Target: PTS EIIA type-2 domain-containing protein from *Alloiococcus otitis*, sequence: MADFKDLYRKDLILTSQANSKEAVLEEVAAILEDKDLVTSDFAAEIVKRESSYPTGLDLSVVNPDSPNVAIPHTEADYCKGQAIVYVKLDQEVTFHNMIKPEEDLAVKYLFMIINNQGGDQTNVLSDLMAFFTQPGNIDRLEELGDEEAVYQFLSGNN
Starting design, an 80-residue minibinder: NNPDEEFEVKKLILKLMTVFYIFKYLFGDEDNEKKLSEEDKEKLLRFLEDAKEFLKQFDGELVEKAFDMIDEFEKLVKKQ

In silico complex, binder last:
């Protein structure tokens, strides 16, 4: 099983000016389709899945100053590879809390999971939760403005 | 605020969040209903009860959020 840090790619360290969750998911899906990492149905499916099964994570419960994140994902059938897509939002975008879907969450970062192997994604989710809640990690992301530096940090080469 | 007590409560909340998010990911999709074994269900409910017993010795907004999270988690586990 691959180390989750190996799932980051330099060309998938992105920023977005989108102001809605649908807009950013569609934007990222188009990039992924152009790179042949997802099927042509992926954009519709990731938007539909996020609406039905929100992926916002409320990190303020552990660190009140932490921005929140989302971990959008969908079925392996729509994926052609394995990757984690990092997206920094120029402005916070409203998602919903995964464990309390009626609750709005202002999200600053997306970690979209692409996995064509099917099966269990719990190792990736567990590793991401550990990353998000380790003191200093989100602070470091806030400080980094250069895509290469972000990639080196996320992939563990720094 | 006792820093050592706050740290232990935050550790429990991290564990609860991690387990709850994984549970929701595995069992929250109605189209692919998976079932916990009765043994795993009992272990999980025991974990949640132990967490509540630990939290009774504390108070504050963070502790109240933890109790709310445990209550929601229990509801989902019992539906299984």
């Amino acid at each position: 099983m691959a180390d989750f840090k190996d799932l980051y790619r330099k060309d998938l360290i992105l920023t977005s000016q989108a102001n809605s969750k649908e807009a950013v998911l569609e934007e990222v899906a188009a990039i992924l389709e152009d790179k042949d990492l997802v099927t042509s149905d992926f954009a519709a499916e990731i938007v539909k899945r996020e609406s039905s099964y929100p992926t916002g994570l409320d990190l303020s419960v552990v660190n009140p100053d932490s921005p929140n994140v989302a971990i959008p994902h969908t079925e392996a059938d729509y994926c052609k590879g394995q990757a984690i897509v990092y997206v920094k939002l120029d402005q916070e975008v409203t998602f919903h809390n995964m464990i309390k879907p009626e609750e709005d969450l202002a999200v600053k970062y997306l970690f979209m999971i692409i996995n064509n192997q099917g099966g269990d994604q719990t190792n990736v989710l567990s590793d991401l939760m550990a990353f998000f809640t380790q003191p200093g990690n989100i602070d470091r992301l806030e400080e980094l403005g250069d895509e290469e530096a972000v990639y080196q940090f996320l992939s563990g080469n720094n | 605020n006792n820093p050592d007590e706050e740290f232990e409560v935050k550790k429990l909340i991290l564990k609860l969040m991690t387990v709850f998010y994984i549970f929701k990911y595995l069992f929250g999709d109605e189209d692919n209903e998976k079932k916990l074994s009765e043994e795993d269900k009992e272990k999980l409910l025991r974990f949640l009860e132990d967490a509540k017993e630990f939290l009774k010795q504390f108070d504050g907004e963070l502790v109240e959020k933890a109790f709310d999270m445990i209550d929601e988690f229990e509801k989902l586990v019992k539906k299984q």

Every structure and every outcome described here was computed, not measured in a laboratory.

## I22A

The first variant carried I22A. Relative to the running best, at this point the starting design, the mutation was predicted to make the interaction with the target weaker. Ile22 sat in the binder's first helix, where it lay against Thr122, Leu125 and Ser126 of a target helix. With Ala22 the model did not settle on a reliable placement, so no new contacts can be described. Alanine probably offered too little nonpolar surface to replace isoleucine against this patch. The starting design remained the running best.

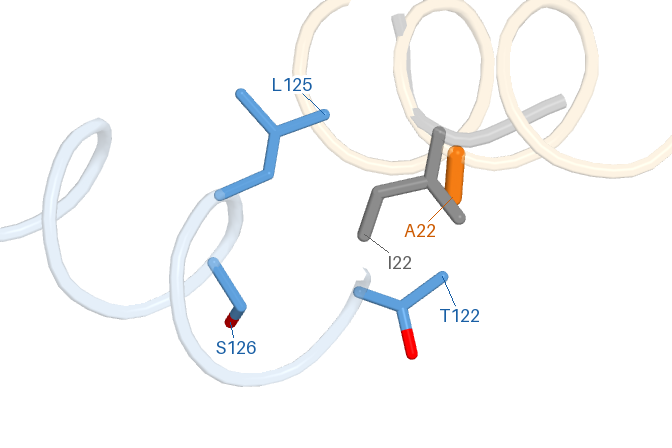
I22A, with the old side chain in gray, the new one in orange and the target's Thr122, Leu125 and Ser126 in blue. These views use one predicted model apiece and draw its polar contacts as dashes; the text goes by what most predictions agree on, which may be fewer bonds.

## M17F/F20Y

Carrying M17F/F20Y, the binder was predicted to form an interaction with the target that matched that of the running best. Both positions lay in helix 1. Met17 had touched the target's Val61 and Met129; Phe17 kept only Val61. Tyr20 stayed against Ile99, just as Phe20 had. Elsewhere, the side chain of the binder's Lys10 gained a hydrogen bond to the backbone of Val61 and Leu14 came to rest on Val61, while Ile22 lost Thr122. Both new residues were large and aromatic, which may be why the nonpolar contacts largely survived. Neither mutation was carried forward.

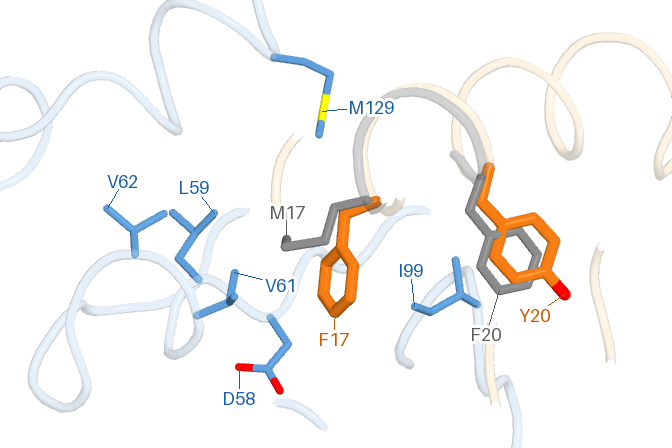
M17F/F20Y, with the target's Asp58, Leu59, Val61, Val62, Ile99 and Met129.

## K10I

Here K10I was examined. Binding to the target was predicted to be diminished by it. Lys10, near the start of helix 1, made only loose contact with the target's Val62 in the running best. The model with Ile10 gave no dependable placement, so its contacts are unknown. Isoleucine has neither lysine's charge nor its ability to form a hydrogen bond, and that loss may have mattered more than any added greasiness beside Val62. Lys10 was kept.

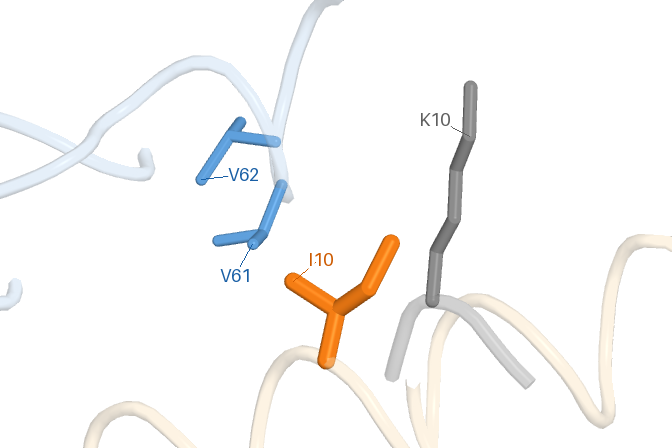
K10I, with the target's Val61 and Val62.

## K10S/F20L/K65H

Relative to the running best, K10S/F20L/K65H was predicted to make the interaction with the target weaker. Before the change, Lys10 sat loosely near Val62, Phe20 lay against Ile99, and Lys65, in helix 3, hovered near Ser60. None of the replacements could be placed reliably against the target. The group removed two lysines' full positive charges and one aromatic ring, any of which might have contributed. Lysine 10 had now been replaced twice without benefit, but this variant cannot show which of its three mutations did the harm. None was retained.

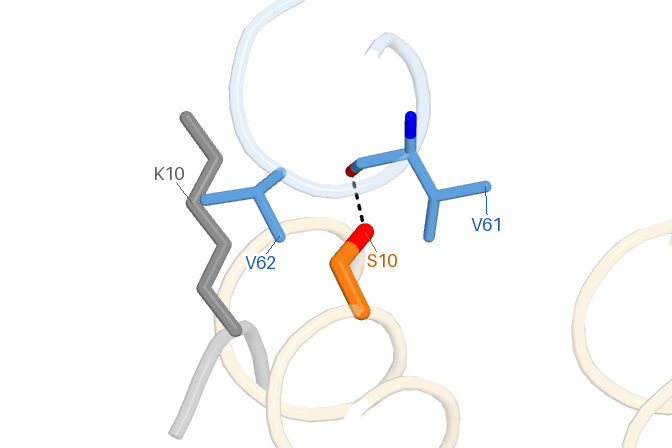
The K10S part of K10S/F20L/K65H, with the target's Val61 and Val62.

## I13V

Carrying I13V, the binder was predicted to form an interaction with the target that was stronger than that of the running best. Ile13, in helix 1, had grazed Val61 and Val62; the slightly smaller Val13 grazed only Val61. The larger differences lay farther along the helix. Tyr21 gained a hydrogen bond to the target's Asn97, and Tyr25 gained contact with Ile71 and Ile113 but gave up Gln121. Ile22 and Leu26 both lost Thr122. Valine's smaller size may have let the helix sit a little differently, though the contacts do not prove it. I13V was carried forward into the running best.

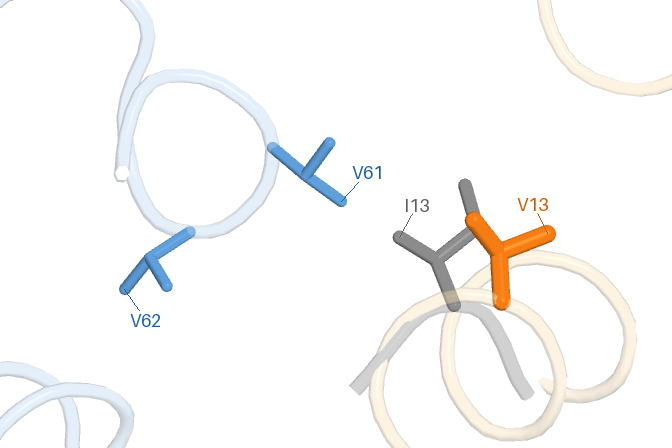
I13V, with the target's Val61 and Val62.

## Y21A

Here Y21A was examined. Binding to the target was predicted to be diminished by it. In helix 1, Tyr21 had lain against Leu57, Met98, Ile99 and Met129, with hydrogen bonds to Asn97 and, through its side chain, to the backbone of Asp58. Ala21 kept only Met98. Neighbors compensated in part: Met17 reached Leu57 and Met129, and Phe20 reached Met98. However, Ile22 lost Ser126, and Lys24 lost Met98 and Ile99. Alanine was probably too small to cover this nonpolar part of the target. Tyr21 stayed in place.

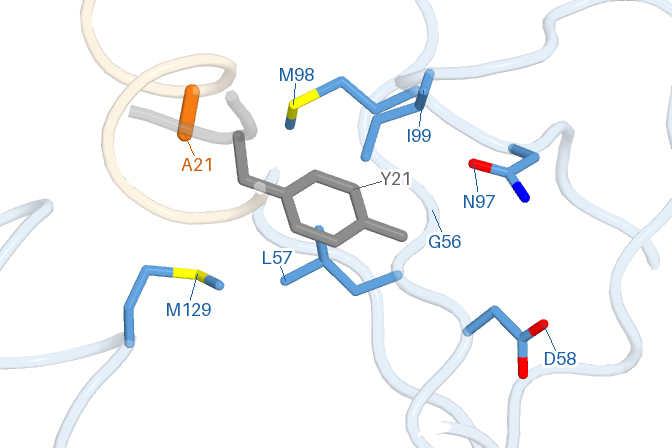
Y21A, with the target's Gly56, Leu57, Asp58, Asn97, Met98, Ile99 and Met129.

## G28V

Relative to the running best, G28V was predicted to make the interaction with the target stronger. Gly28, at the end of helix 1, had sat loosely near Tyr53, and Val28 made no lasting contact at all. Around it, Tyr25 gained Met98 and Leu26 regained Thr122. Asp29 exchanged its salt bridge with Arg49 for a hydrogen bond from its own backbone to that residue, and moved away from the target's like-charged Glu75. Glu30 lost its backbone hydrogen bond to Tyr53. Valine is less flexible than glycine, so a steadier helix end is one possible reason; the contacts alone do not settle it. G28V joined I13V in the running best.

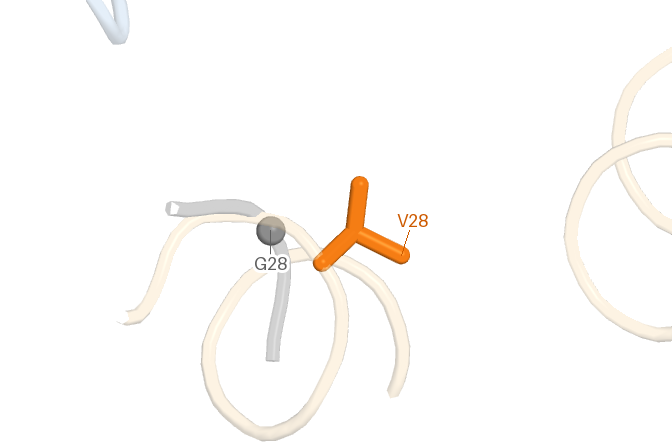
G28V, where no target residue is close enough to be drawn.

## L14F/F20V

Carrying L14F/F20V, the binder was predicted to form an interaction with the target that was far weaker than that of the running best. Leu14 had lain against Val61, Val62 and Thr133, and Phe20 against Ile99, all from helix 1. Neither replacement could be placed with confidence. The pair put a bulkier side chain at one contact point and a smaller one at the other, so a poorer fit at either is plausible. The variant does not separate the two, and both original residues were kept.

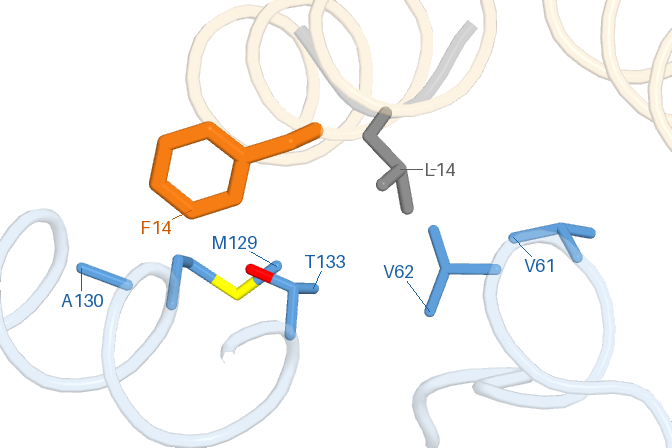
The L14F part of L14F/F20V, with the target's Val61, Val62, Met129, Ala130 and Thr133.

## L62N

Here L62N was examined. Binding to the target was predicted to be greatly diminished by it. Leu62, in helix 3, had rested on Val61, and Asn62 still did. Yet Leu14 lost Val61, and Tyr21 lost its hydrogen bonds to Asn97 and to the backbone of Asp58. New contacts from Met17 to Met129, Ile22 to Thr122 and Lys65 to Val61 did not make up the difference. A polar amide was probably a poorer partner for Val61 than leucine in this setting. The running best kept Leu62.

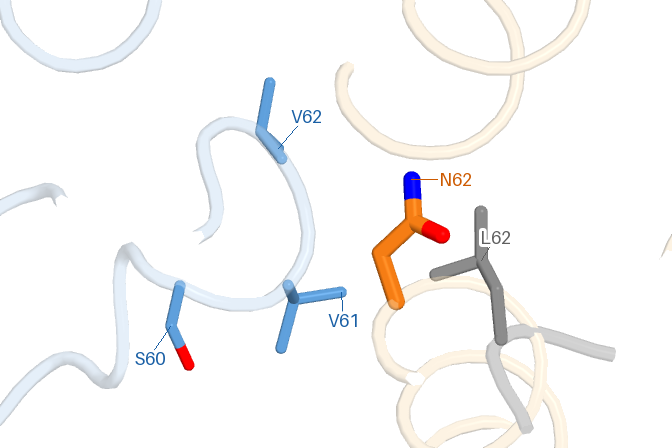
L62N, with the target's Ser60, Val61 and Val62.

## D29E

Relative to the running best, D29E was predicted to make the interaction with the target far weaker. Asp29, in the loop after helix 1, had touched Tyr53 and made a backbone hydrogen bond to Arg49. Glu29 also touched Tyr53, and it formed a salt bridge with Arg49 and a hydrogen bond to His73. Those local gains do not explain the result. Tyr21, meanwhile, gained Ile71 but lost Leu57 and its hydrogen bonds to Asn97 and the backbone of Asp58, which may have cost more. Asp29 was retained.

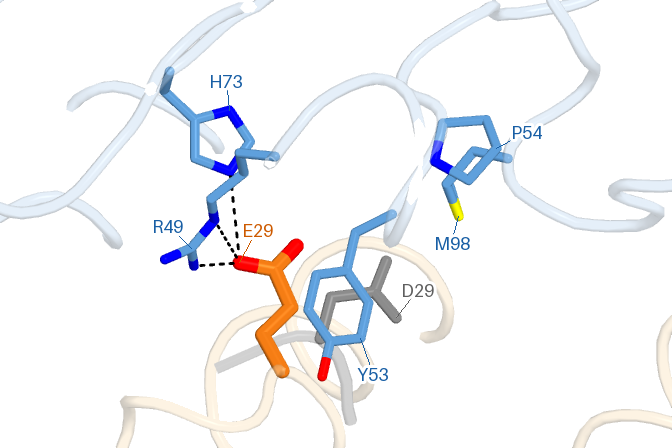
D29E, with the target's Arg49, Tyr53, Pro54, His73 and Met98.

## Y21V/E30R/L62N

Carrying Y21V/E30R/L62N, the binder was predicted to form an interaction with the target that was stronger than that of the running best. The binder also moved on the target's surface. Val21 kept Met98 and Met129 but lost Tyr21's other contacts, including both hydrogen bonds. In the loop, Glu30 had lain loosely near Arg49; Arg30 made a backbone hydrogen bond to Tyr53. Asn62 only grazed Val61.

Met17 gained Leu57 and Met129, and Ile22 gained Thr122. Against this, Lys10 lost its hydrogen bond to the backbone of Val62, Leu14 lost Val61, and Lys24 lost Ile99. Valine may have kept enough nonpolar bulk where alanine had not. L62N alone had been much weaker, so its effect evidently depended on its companions, and the gain cannot be assigned to any one mutation. All three were carried forward.

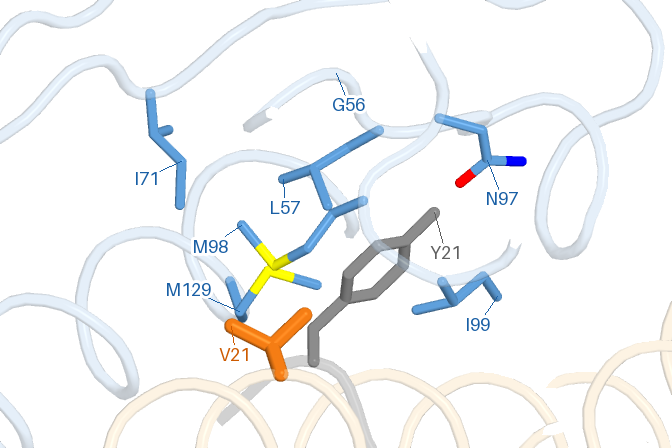
The Y21V part of Y21V/E30R/L62N, with the target's Gly56, Leu57, Ile71, Asn97, Met98, Ile99 and Met129.

## L26F

Here L26F was examined. Binding to the target was predicted to be unaffected by it. Leu26, in helix 1, had touched Thr122; Phe26 touched both Thr122 and Leu125. Ile22 also gained Leu125, while Tyr25 lost Thr122. The larger aromatic side chain reached more nonpolar surface, but the rearrangement beside it may have cancelled the benefit. Leu26 stayed in the running best.

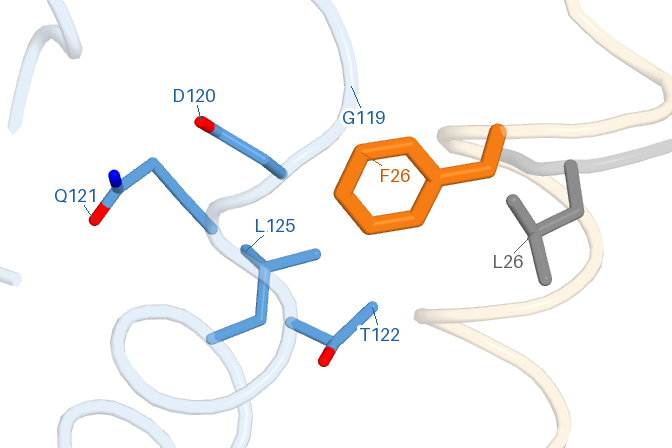
L26F, with the target's Gly119, Asp120, Gln121, Thr122 and Leu125.

## R30M

Relative to the running best, R30M was predicted to make the interaction with the target weaker. Arg30 had made a backbone hydrogen bond to Tyr53. Met30 lost it and lay against Glu75 instead. Asp31 lost its hydrogen bond to Tyr53 as well, Met17 lost Leu57, and Ile22 exchanged Thr122 for Leu125. Lys10 regained its bond to the backbone of Val62, and Leu14 regained Val61. An uncharged methionine was probably a poor match for the acidic Glu75. Arg30 was kept.

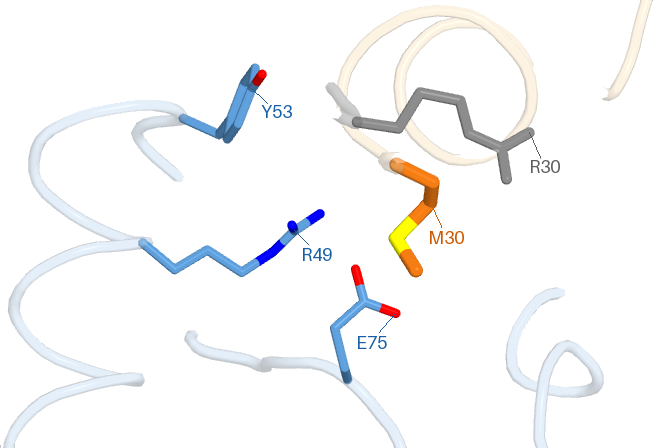
R30M, with the target's Arg49, Tyr53 and Glu75.

## F20Y/K24M/K65T

Carrying F20Y/K24M/K65T, the binder was predicted to form an interaction with the target that was far weaker than that of the running best. Phe20 had lain against Ile99, while Tyr20 lay against Met98. Lys24 had touched Met98 and hydrogen-bonded to its backbone; Met24 turned up against Tyr53. Lys65 had formed a salt bridge with Asp58, a hydrogen bond to Ser60 and a contact with Val61, all of which vanished with Thr65.

Asp29 and Arg30 also lost their backbone hydrogen bonds to Arg49 and Tyr53, and Val21 exchanged Met129 for Leu125. Lys10 regained the backbone of Val62, and Val28 reached Tyr53. Losing the polar contacts of two lysines is a likely cause, but the mutations were not tested separately. None was carried forward.

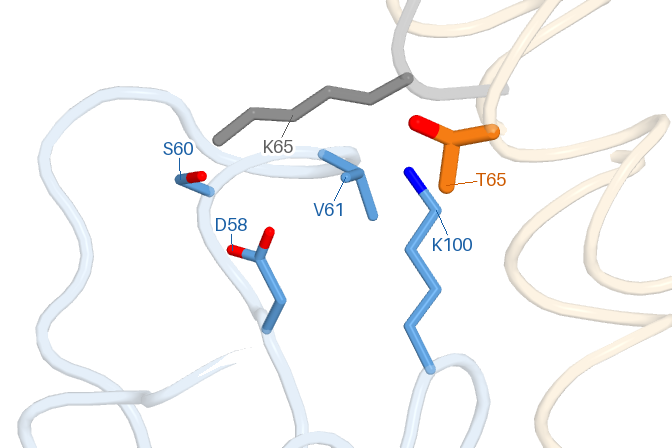
The K65T part of F20Y/K24M/K65T, with the target's Asp58, Ser60, Val61 and Lys100.

## T18V

Here T18V was examined. Binding to the target was predicted to be unaffected by it. Thr18, in helix 1, had lain against Met129, and Val18 did the same. Lys10 regained the backbone of Val62, Leu14 regained Val61, and Val21 gained Leu125, while Met17 lost Leu57 and both Ile22 and Tyr25 lost Thr122. Threonine and valine are similar in size, which probably explains why the contact with Met129 survived. Thr18 was retained.

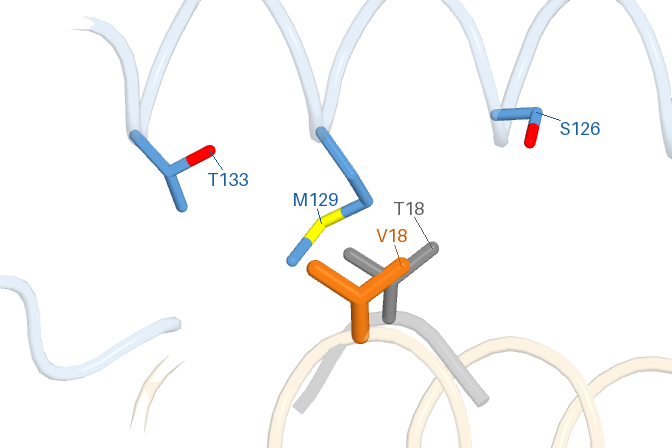
T18V, with the target's Ser126, Met129 and Thr133.

## D29E in the current background

Relative to the running best, which now had Val21, Arg30 and Asn62, D29E was predicted to make the interaction with the target neither stronger nor weaker. Glu29 kept Asp29's backbone hydrogen bond to Arg49 and its contact with Tyr53, then added a salt bridge with Arg49 and a hydrogen bond to His73. In exchange, Arg30 and Asp31 lost their hydrogen bonds to Tyr53, and Tyr25 lost His73. Ile22 gained Leu125, Val28 gained Tyr53 and Asn62 gained Val61. With Tyr21 already gone, the longer acid no longer had that residue's contacts to disturb, which may be why it was better tolerated. Asp29 remained.

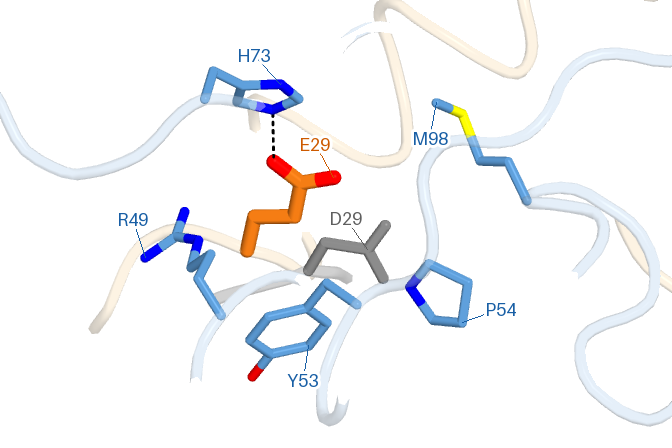
D29E in the later background, with the target's Arg49, Tyr53, Pro54, His73 and Met98.

## I22L/E72R

Carrying I22L/E72R, the binder was predicted to form an interaction with the target that was stronger than that of the running best. Ile22 had touched only Thr122; Leu22 lay against Leu125 and Ser126. In helix 3, Glu72 had lain along Lys100 but close to the like-charged Glu102. Arg72 still lay along Lys100, now a like charge, and formed a salt bridge with Glu102. Leu14 gained Val61 and Val62, and Val21 gained Leu125, while Met17 lost Leu57 and Lys65 lost Val61. Turning a repulsion from Glu102 into an attraction may have helped, but the two mutations' shares are unknown. Both were carried forward.

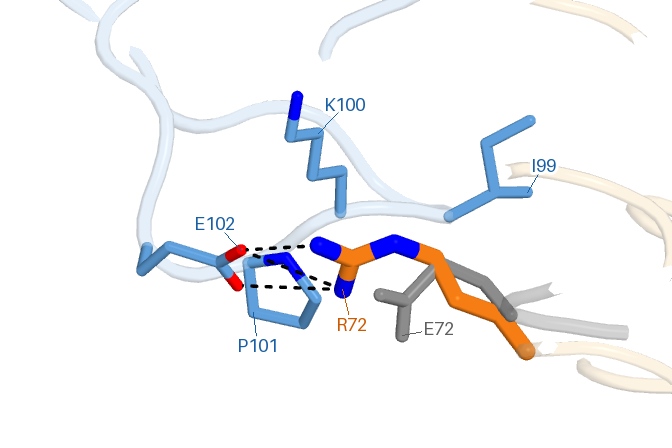
The E72R part of I22L/E72R, with the target's Ile99, Lys100, Pro101 and Glu102.

## The final design

The last running best was the overall best, with a predicted interaction far stronger than the starting design's. It carried I13V, G28V, Y21V, E30R, L62N, I22L and E72R.

Final design: NNPDEEFEVKKLVLKLMTVFVLFKYLFVDRDNEKKLSEEDKEKLLRFLEDAKEFLKQFDGENVEKAFDMIDRFEKLVKKQ

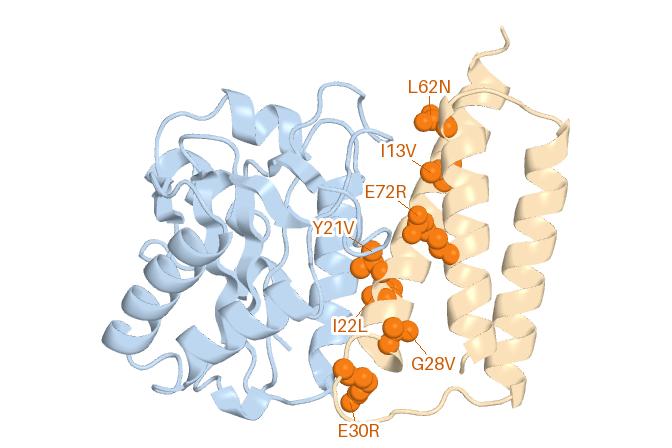
The whole final complex, with the target in pale blue, the binder in pale orange and the side chains that differ from the start as orange spheres.

## What this target wants from a binder

The predictions favor a mostly nonpolar first helix, set against Val61, Val62, Met98, Ile99, Leu125 and Met129 of the target. Leucine suited position 14, and an aromatic residue suited position 20, although their smaller or bulkier replacements were tested only in groups. Position 22 favored leucine or isoleucine over alanine. Position 21 needed more bulk than alanine; tyrosine and valine both served, valine only alongside other changes. Position 13 favored valine over isoleucine, and position 28 valine over glycine. Positions 18 and 26 tolerated a change between threonine and valine, and between leucine and phenylalanine.

Around this core, the predictions favor matched charge and polarity. Lysine was the better choice at position 10, and probably at 24 and 65, where replacements appeared only in weaker groups. An acid at position 29 suited Arg49, but glutamate was tolerated only once position 21 and its companions had changed. Arginine was better than methionine at position 30, and arginine at 72 could pair with Glu102, though its own contribution was never isolated. Asp68, never varied, paired with Lys100 in the final model.

What to avoid, on these predictions, is shrinking the helix 1 contacts to alanine, giving up the lysines, or judging a mutation apart from its background: L62N was harmful alone yet part of a stronger combination.